Scientist: The target is a LAGLIDADG endonuclease from Fusarium, with this sequence: MTDFWQARVYDQRNLKGSHEDVHGYKCGNVGSSKFKVNSIHLRSKTFCYLYQKKDCKGSRIYVSRDVNDLHLDTVNSVLCVNNPN

The starting binder is: SSTHFAIAGKNLYVIFIDQDEKDPNIWTVEIDIFPVGADISNPRKLRKGPFKSRKKAAKAIKKFLKSLLKAAPVQFLDEDGREISEDEQLKLVN

Computed backbone of the complex, before any changes:
């Protein structure tokens, strides 16, 4: 049972402001008209794929560490995975 | 598009089936390979395709998974990170 978050997306740069949790191995839709993803925090051994479209469709950007300024037009879904021991 | 997961030997495999955004008859497979417990900054990548249909892309993934099974035991995972059977994995790939 994977009931713990693997990453957090933030609406401000530098891991500030409001956040939304992303759980591992599952595509998470993120963001809204009131929440633009600007930074992301990953737990240890976590990596994520960031998608411009919802439901993890289309092109993706790979991240393997915290990003304080994503500098992306939109992020609407995230797929995160942890690297097990 | 769909995403599938397997652990075999000392690697975690993240397997993508992607449909081209402009041409719906173009399908590709991308496989990201991560050594378990090691640096994840630069995964090894394999690409397969282009394929004319999703069925052909799925066939390529099944062939790849079969090759993993010949070399070592394989743990298949669903999108919650829970272990699933080989039969369940094959159904998801279709």
């Amino acid at each position: 049972m994977t009931d713990f978050w693997q990453a957090r997306v933030y609406d401000q740069r530098n891991l500030k402001g409001s956040h939304e949790d992303v759980h591992g191995y599952k595509c998470g839709n993120v963001g809204s008209s009131k929440f633009k993803v600007n930074s992301i925090h990953l737990r240890s051994k976590t990596f994520c794929y960031l998608y411009q479209k919802k439901d993890c469709k289309g092109s993706r950007i790979y991240v393997s560490r915290d990003v304080n300024d994503l500098h992306l037009d939109t992020v609407n879904s995230v797929l995160c995975v942890n690297n097990p021991n | 598009s769909s995403t599938h997961f397997a652990i075999a030997g000392k690697n975690l495999y993240v397997i993508f089936i992607d449909q081209d955004e402009k041409d719906p008859n173009i399908w590709t497979v991308e496989i990201d390979i991560f050594p378990v417990g090691a640096d994840i900054s630069n995964p090894r990548k394999l690409r397969k395709g282009p394929f004319k249909s999703r069925k052909k892309a799925a066939k390529a993934i099944k062939k790849f998974l079969k090759s993993l099974l010949k070399a070592a035991p394989v743990q298949f995972l669903d999108e919650d990170g829970r272990e699933i059977s080989e039969d369940e994995q094959l159904k998801l790939v279709n």

Every structure and binding outcome discussed here is computed rather than measured.

Is the D18N/V36L/E79Q variant going to bind the target worse?

Colleague: No, it is predicted to bind about equally, so the start remains our reference, the best design so far. Binder N18 gives up a salt bridge to target R60, and Q79 loses a backbone hydrogen bond to target K26. In a binder loop, L36 rests against target P84 just as valine does.

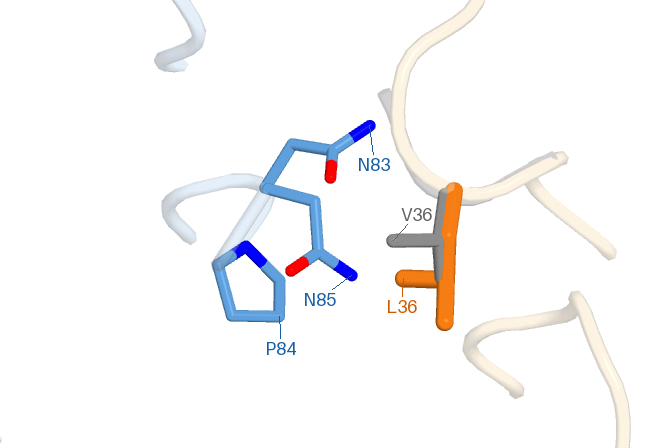
Binder swap V36L beside target N83, P84 and N85, with the old side chain gray, the new one orange and target residues blue. Dashes in these pictures mark polar contacts in a single prediction; the text goes by what most predictions agree on, which may be fewer bonds.

Scientist: Does D18Q weaken or strengthen binding?

Colleague: Neither; predicted binding is steady, and the reference stays. On the binder's second strand, glutamine trades the salt bridge for hydrogen bonds to target R60 and the backbone of target G58, which may compensate for the lost charge pair.

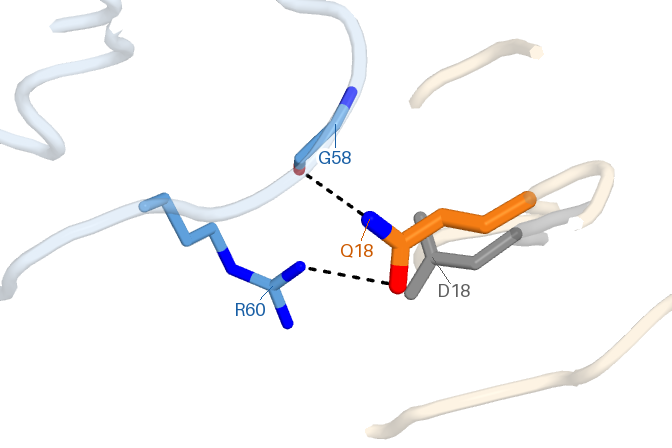
Binder swap D18Q with target G58 and R60.

Scientist: Could G37A/D80N/G81F weaken the interaction?

Colleague: Yes, it is expected to, so these loop swaps are dropped. Binder F81 gains packing against target V81 and P84, but binder residues 35 and 37 lose their backbone hydrogen bonds to target N83, and binder F5 leaves target Y25 and L79. The loop may need glycine's flexibility at 37, though no swap is isolated here.

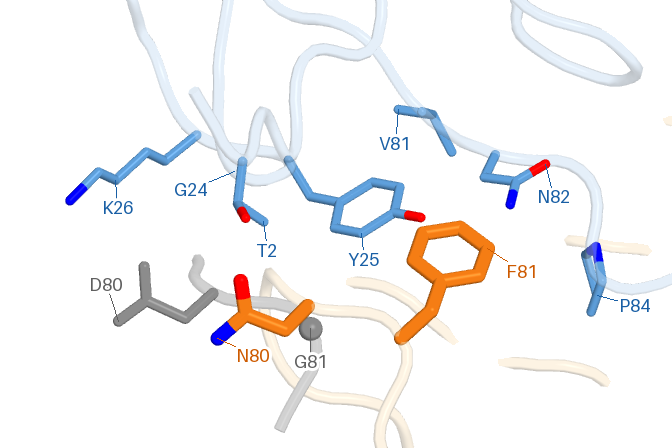
Binder swaps G81F and D80N with target residues including Y25, K26, V81 and P84.

Scientist: Is the E30N variant going to bind worse?

Colleague: No, better in the predictions, and it becomes the reference. On the binder's third strand, asparagine gives up glutamate's salt bridge and only grazes target R60. Elsewhere, binder I7 picks up target P84, while binder P35 loses its hydrogen bond to target N83. These contacts don't readily explain the gain.

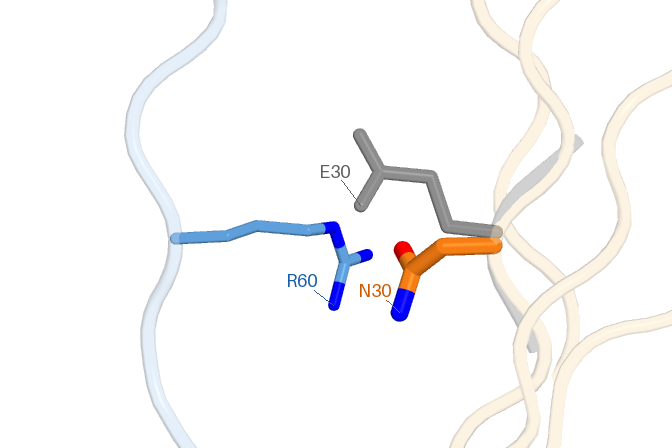
Binder swap E30N beside target R60.

Scientist: Does V14L/N30D/S41T weaken or strengthen binding?

Colleague: It weakens predicted binding, so we keep the reference. The larger L14, on the binder's second strand, reaches target Y49 and V81 as well as F47, and D30 restores the salt bridge to target R60. T41 stays at the fringe, while neighbouring binder I40 loses its packing with target F47 and S64. Added contacts evidently don't guarantee improvement, though the blame can't be assigned to one swap.

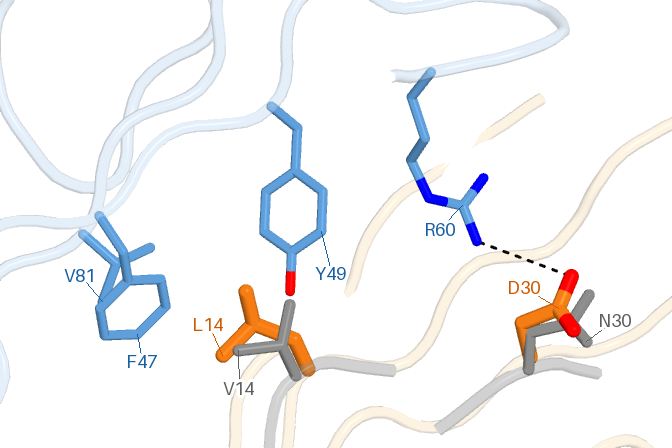
Binder swaps V14L and N30D with target F47, Y49, R60 and V81.

Scientist: Could A38H weaken the interaction?

Colleague: Unlikely; it is predicted to stay similar, and the swap isn't kept. Histidine, like alanine, only brushes target N83 from this loop position. Binder P35 regains its backbone hydrogen bond to that residue without evident benefit.

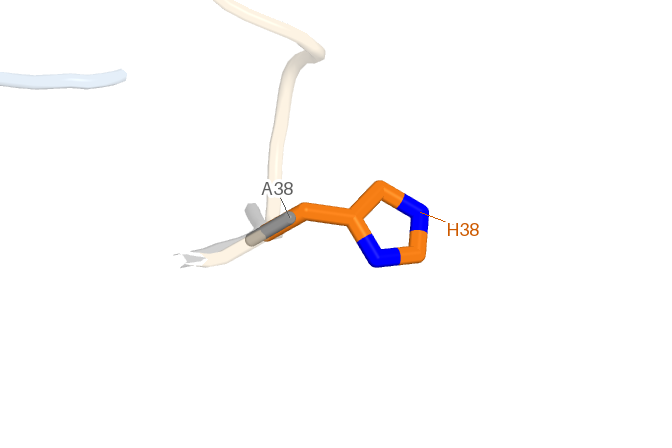
Binder swap A38H, with no target residue close enough to draw.

Scientist: Is the L12K/F16V/D18L variant going to bind worse?

Colleague: Yes, far worse by prediction, and it is discarded. In the reference, these second-strand residues all meet the target: L12 lies against target F47, F16 against target Y49 and R60, and D18 pairs with that arginine. The variant can't be placed reliably on the target, so its contacts are unknown. Plausibly, putting a charge into a hydrophobic contact, shrinking an aromatic side chain and removing a salt bridge are too much together.

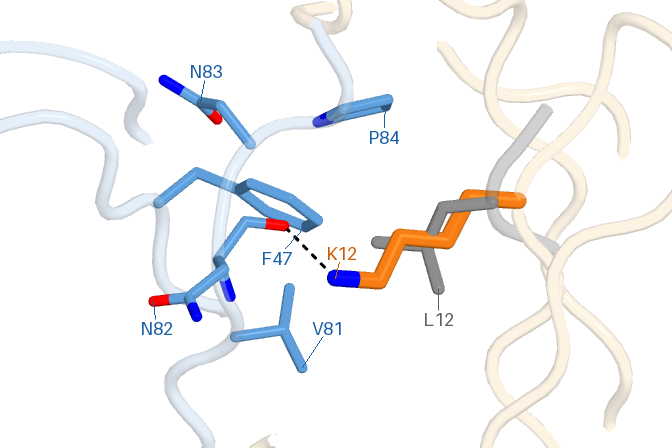
Binder swap L12K with target F47, V81, N82, N83 and P84.

Scientist: Does A38G weaken or strengthen binding?

Colleague: It strengthens modelled binding and joins E30N in the reference. Where alanine only skims target N83, glycine makes a backbone hydrogen bond to it. Binder P35 also bonds to that asparagine again, and binder I40 gains packing with target K45, although some packing against target P84 and N85 goes. Glycine allows backbone angles that alanine disfavors, which may help the loop settle around target N83.

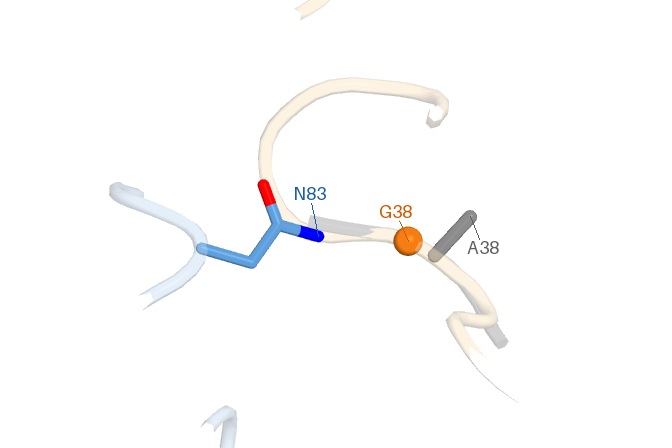
Binder swap A38G beside target N83.

Scientist: Could I40S weaken the interaction?

Colleague: Unlikely; computed binding stays similar, and the reference holds. In this binder loop, isoleucine nestles against target K45, F47, S64 and N83. Serine gives up that packing but keeps the backbone hydrogen bond to target Y62 and adds a hydrogen bond to target N83, perhaps an even exchange.

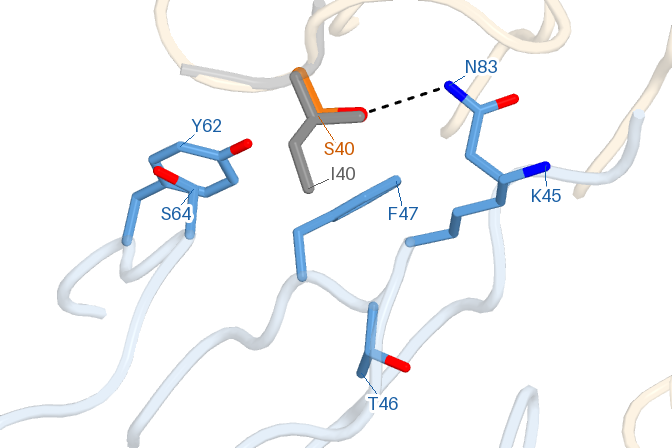
Binder swap I40S with target K45, T46, F47, Y62, S64 and N83.

Scientist: Is the I40Q variant going to bind worse?

Colleague: No, about equally in the predictions, so isoleucine stays. Glutamine is long enough to retain packing with target K45 and F47, and it hydrogen-bonds to target N83 and the T46 backbone. The backbone bond to target Y62 persists, while binder G38 loses its bond to target N83.

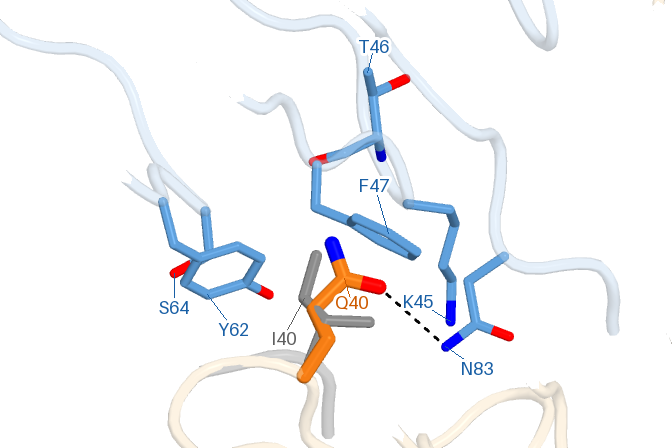
Binder swap I40Q with target K45, T46, F47, Y62, S64 and N83.

Scientist: Does F16V/L77F/E79D weaken or strengthen binding?

Colleague: It greatly weakens predicted binding and is set aside. Binder V16 still meets target R60 but no longer reaches Y49. On the binder's fifth strand, F77 loses leucine's contact with target Y25, and nearby D79 loses both packing and a backbone hydrogen bond with target K26. F16V appears in this large loss and the earlier one, which suggests the ring matters, but other swaps accompany it each time.

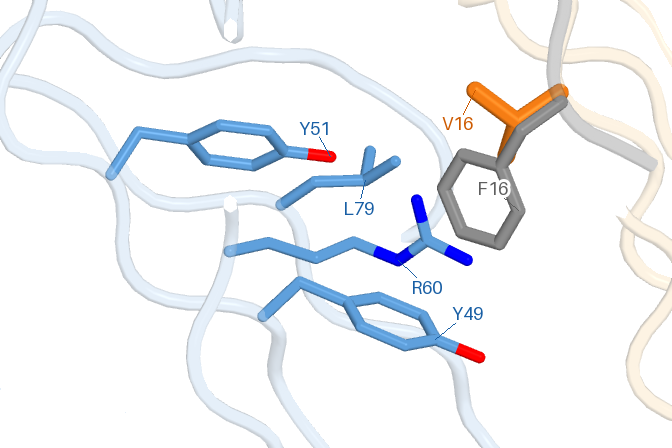
Binder swap F16V with target Y49, Y51, R60 and L79.

Scientist: Could I40M weaken the interaction?

Colleague: Unlikely; it is expected to stay similar, leaving the reference unchanged. Methionine lies against target K45, F47 and N83, and touches T46 in place of S64. Isoleucine, serine, glutamine and methionine all keep the backbone hydrogen bond to target Y62, so the backbone may matter more here than the side chain.

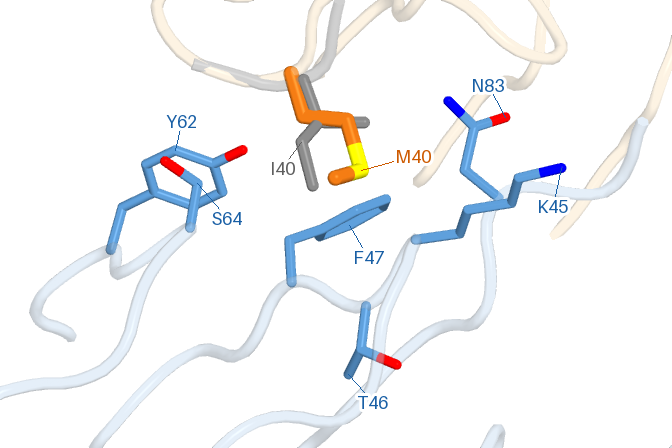
Binder swap I40M with target K45, T46, F47, Y62, S64 and N83.

Scientist: Is the D80K variant going to bind worse?

Colleague: No, modelled binding is about equal, and aspartate stays. Binder D80 leans on target T2, whereas lysine only skirts target D3 and Y25. This loop position seems peripheral enough to tolerate a reversed charge.

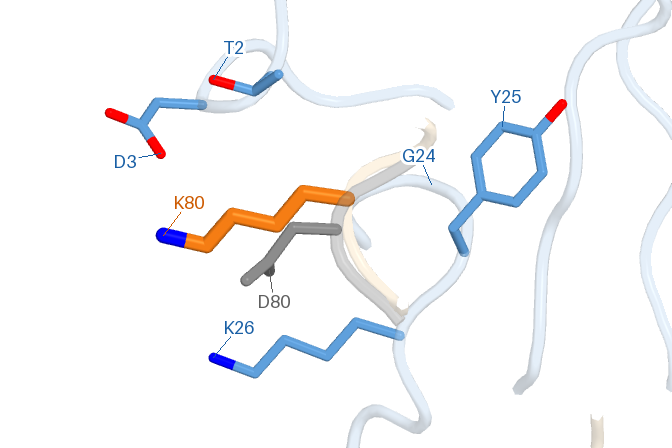
Binder swap D80K with target T2, D3, G24, Y25 and K26.

Scientist: Does G81W weaken or strengthen binding?

Colleague: Neither; the prediction is steady, so glycine remains. Tryptophan reaches from a loop position with almost no contact to cover target Y25 and V81. However, binder F5 and L77 lose their hold on target Y25, and F5 also leaves target L79. The large ring seems to replace existing packing rather than add to it.

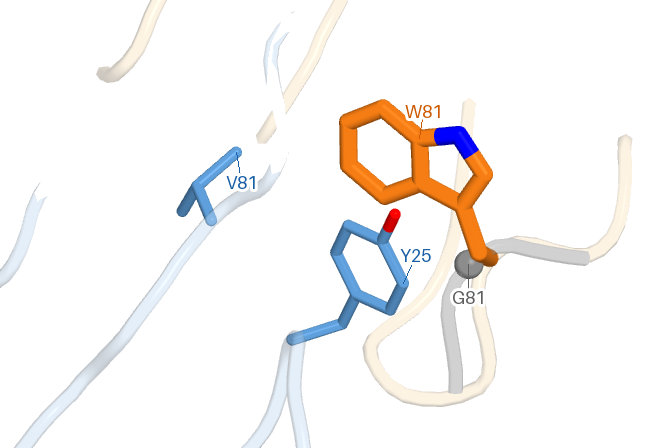
Binder swap G81W with target Y25 and V81.

Scientist: Could V74T weaken the interaction?

Colleague: Unlikely; it is predicted to strengthen it, and this design becomes the reference. Neither valine nor threonine makes lasting contact with the target from this spot on the binder's fifth strand, so the contacts don't explain the improvement.

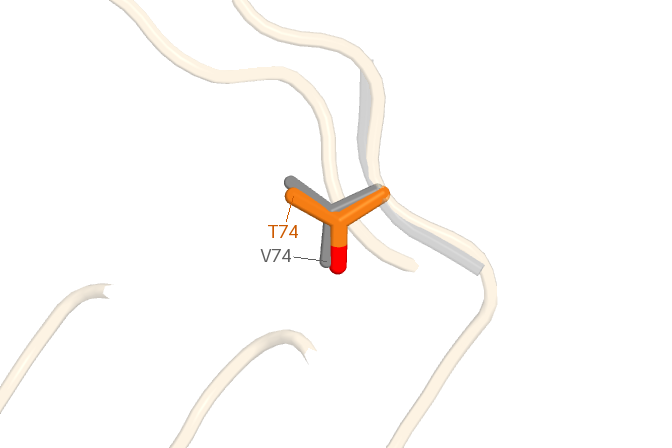
Binder swap V74T, with no target residue close enough to draw.

Scientist: Is the I17L variant going to bind worse?

Colleague: No, about equally as computed, and the reference stands. Although binder residue 17 sits between F16 and D18, neither isoleucine nor leucine engages the target. Side chains alternate sides along a strand, so this one probably faces away.

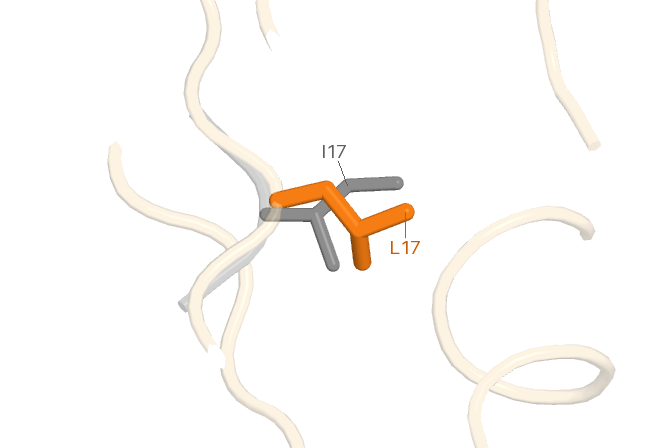
Binder swap I17L, with no target residue close enough to draw.

Scientist: Does I17L/E79N/E83V weaken or strengthen binding?

Colleague: It strengthens predicted binding, and all three swaps enter the reference. Binder loop residue 79 exchanges packing against target K26 for a hydrogen bond to the backbone of target Y25, and binder V36 gains contact with target N85. Binder positions 17 and 83 have no stable target contact before or after. I17L is neutral alone and the new hydrogen bond is a plausible contributor, but the effects of E79N and E83V can't be separated.

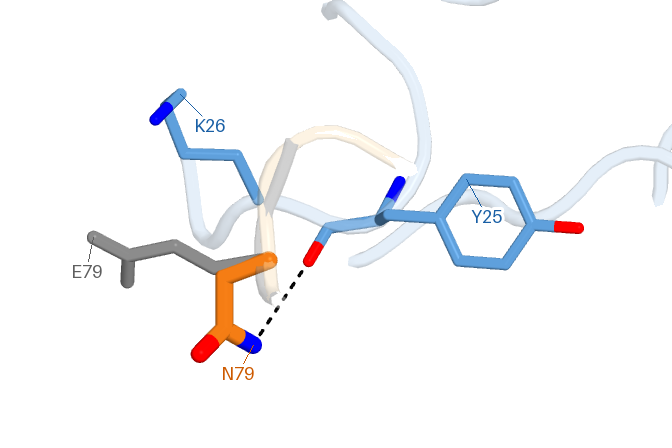
Binder swap E79N with target Y25 and K26.

Scientist: Which design comes out best overall?

Colleague: The one carrying I17L/E30N/A38G/V74T/E79N/E83V, which is predicted to bind far better than the start and has a confidently modelled interface. Its sequence is: SSTHFAIAGKNLYVIFLDQDEKDPNIWTVNIDIFPVGGDISNPRKLRKGPFKSRKKAAKAIKKFLKSLLKAAPTQFLDNDGRVISEDEQLKLVN

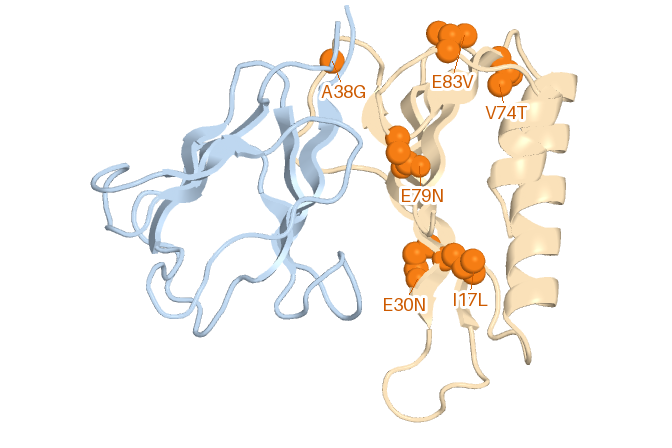
The whole final complex, with the target pale blue, the binder pale orange and side chains that differ from the start as orange spheres.

Scientist: So what does this target want from a binder?

Colleague: The predictions favor a hydrophobic sheet face laid against the target's aromatic residues. Binder L12, V14 and F34 cover target F47, binder F34 and P43 meet target Y62, and binder F5 and L77 hold target Y25. An aromatic ring at binder 16 spans target Y49 and R60. Alongside it, binder D32 hydrogen-bonds to target Y49, and binder 18 can engage target R60 with either aspartate or glutamine.

They also favor glycines at binder 37 and 38, in a loop whose backbone bonds to target N83. Binder 40 accepts polar or hydrophobic side chains, all retaining the backbone bond to target Y62. Asparagine at binder 30 and threonine at 74 are preferred for unclear reasons, and asparagine at 79 does well in combination.

The changes to avoid are those seen in the poorer combinations: shrinking binder F16, placing a charge at 12, enlarging 77 or replacing G37. Extra bulk at binder 14 or 81 and a salt bridge from 30 bring no predicted advantage in these designs, however attractive the added contacts look.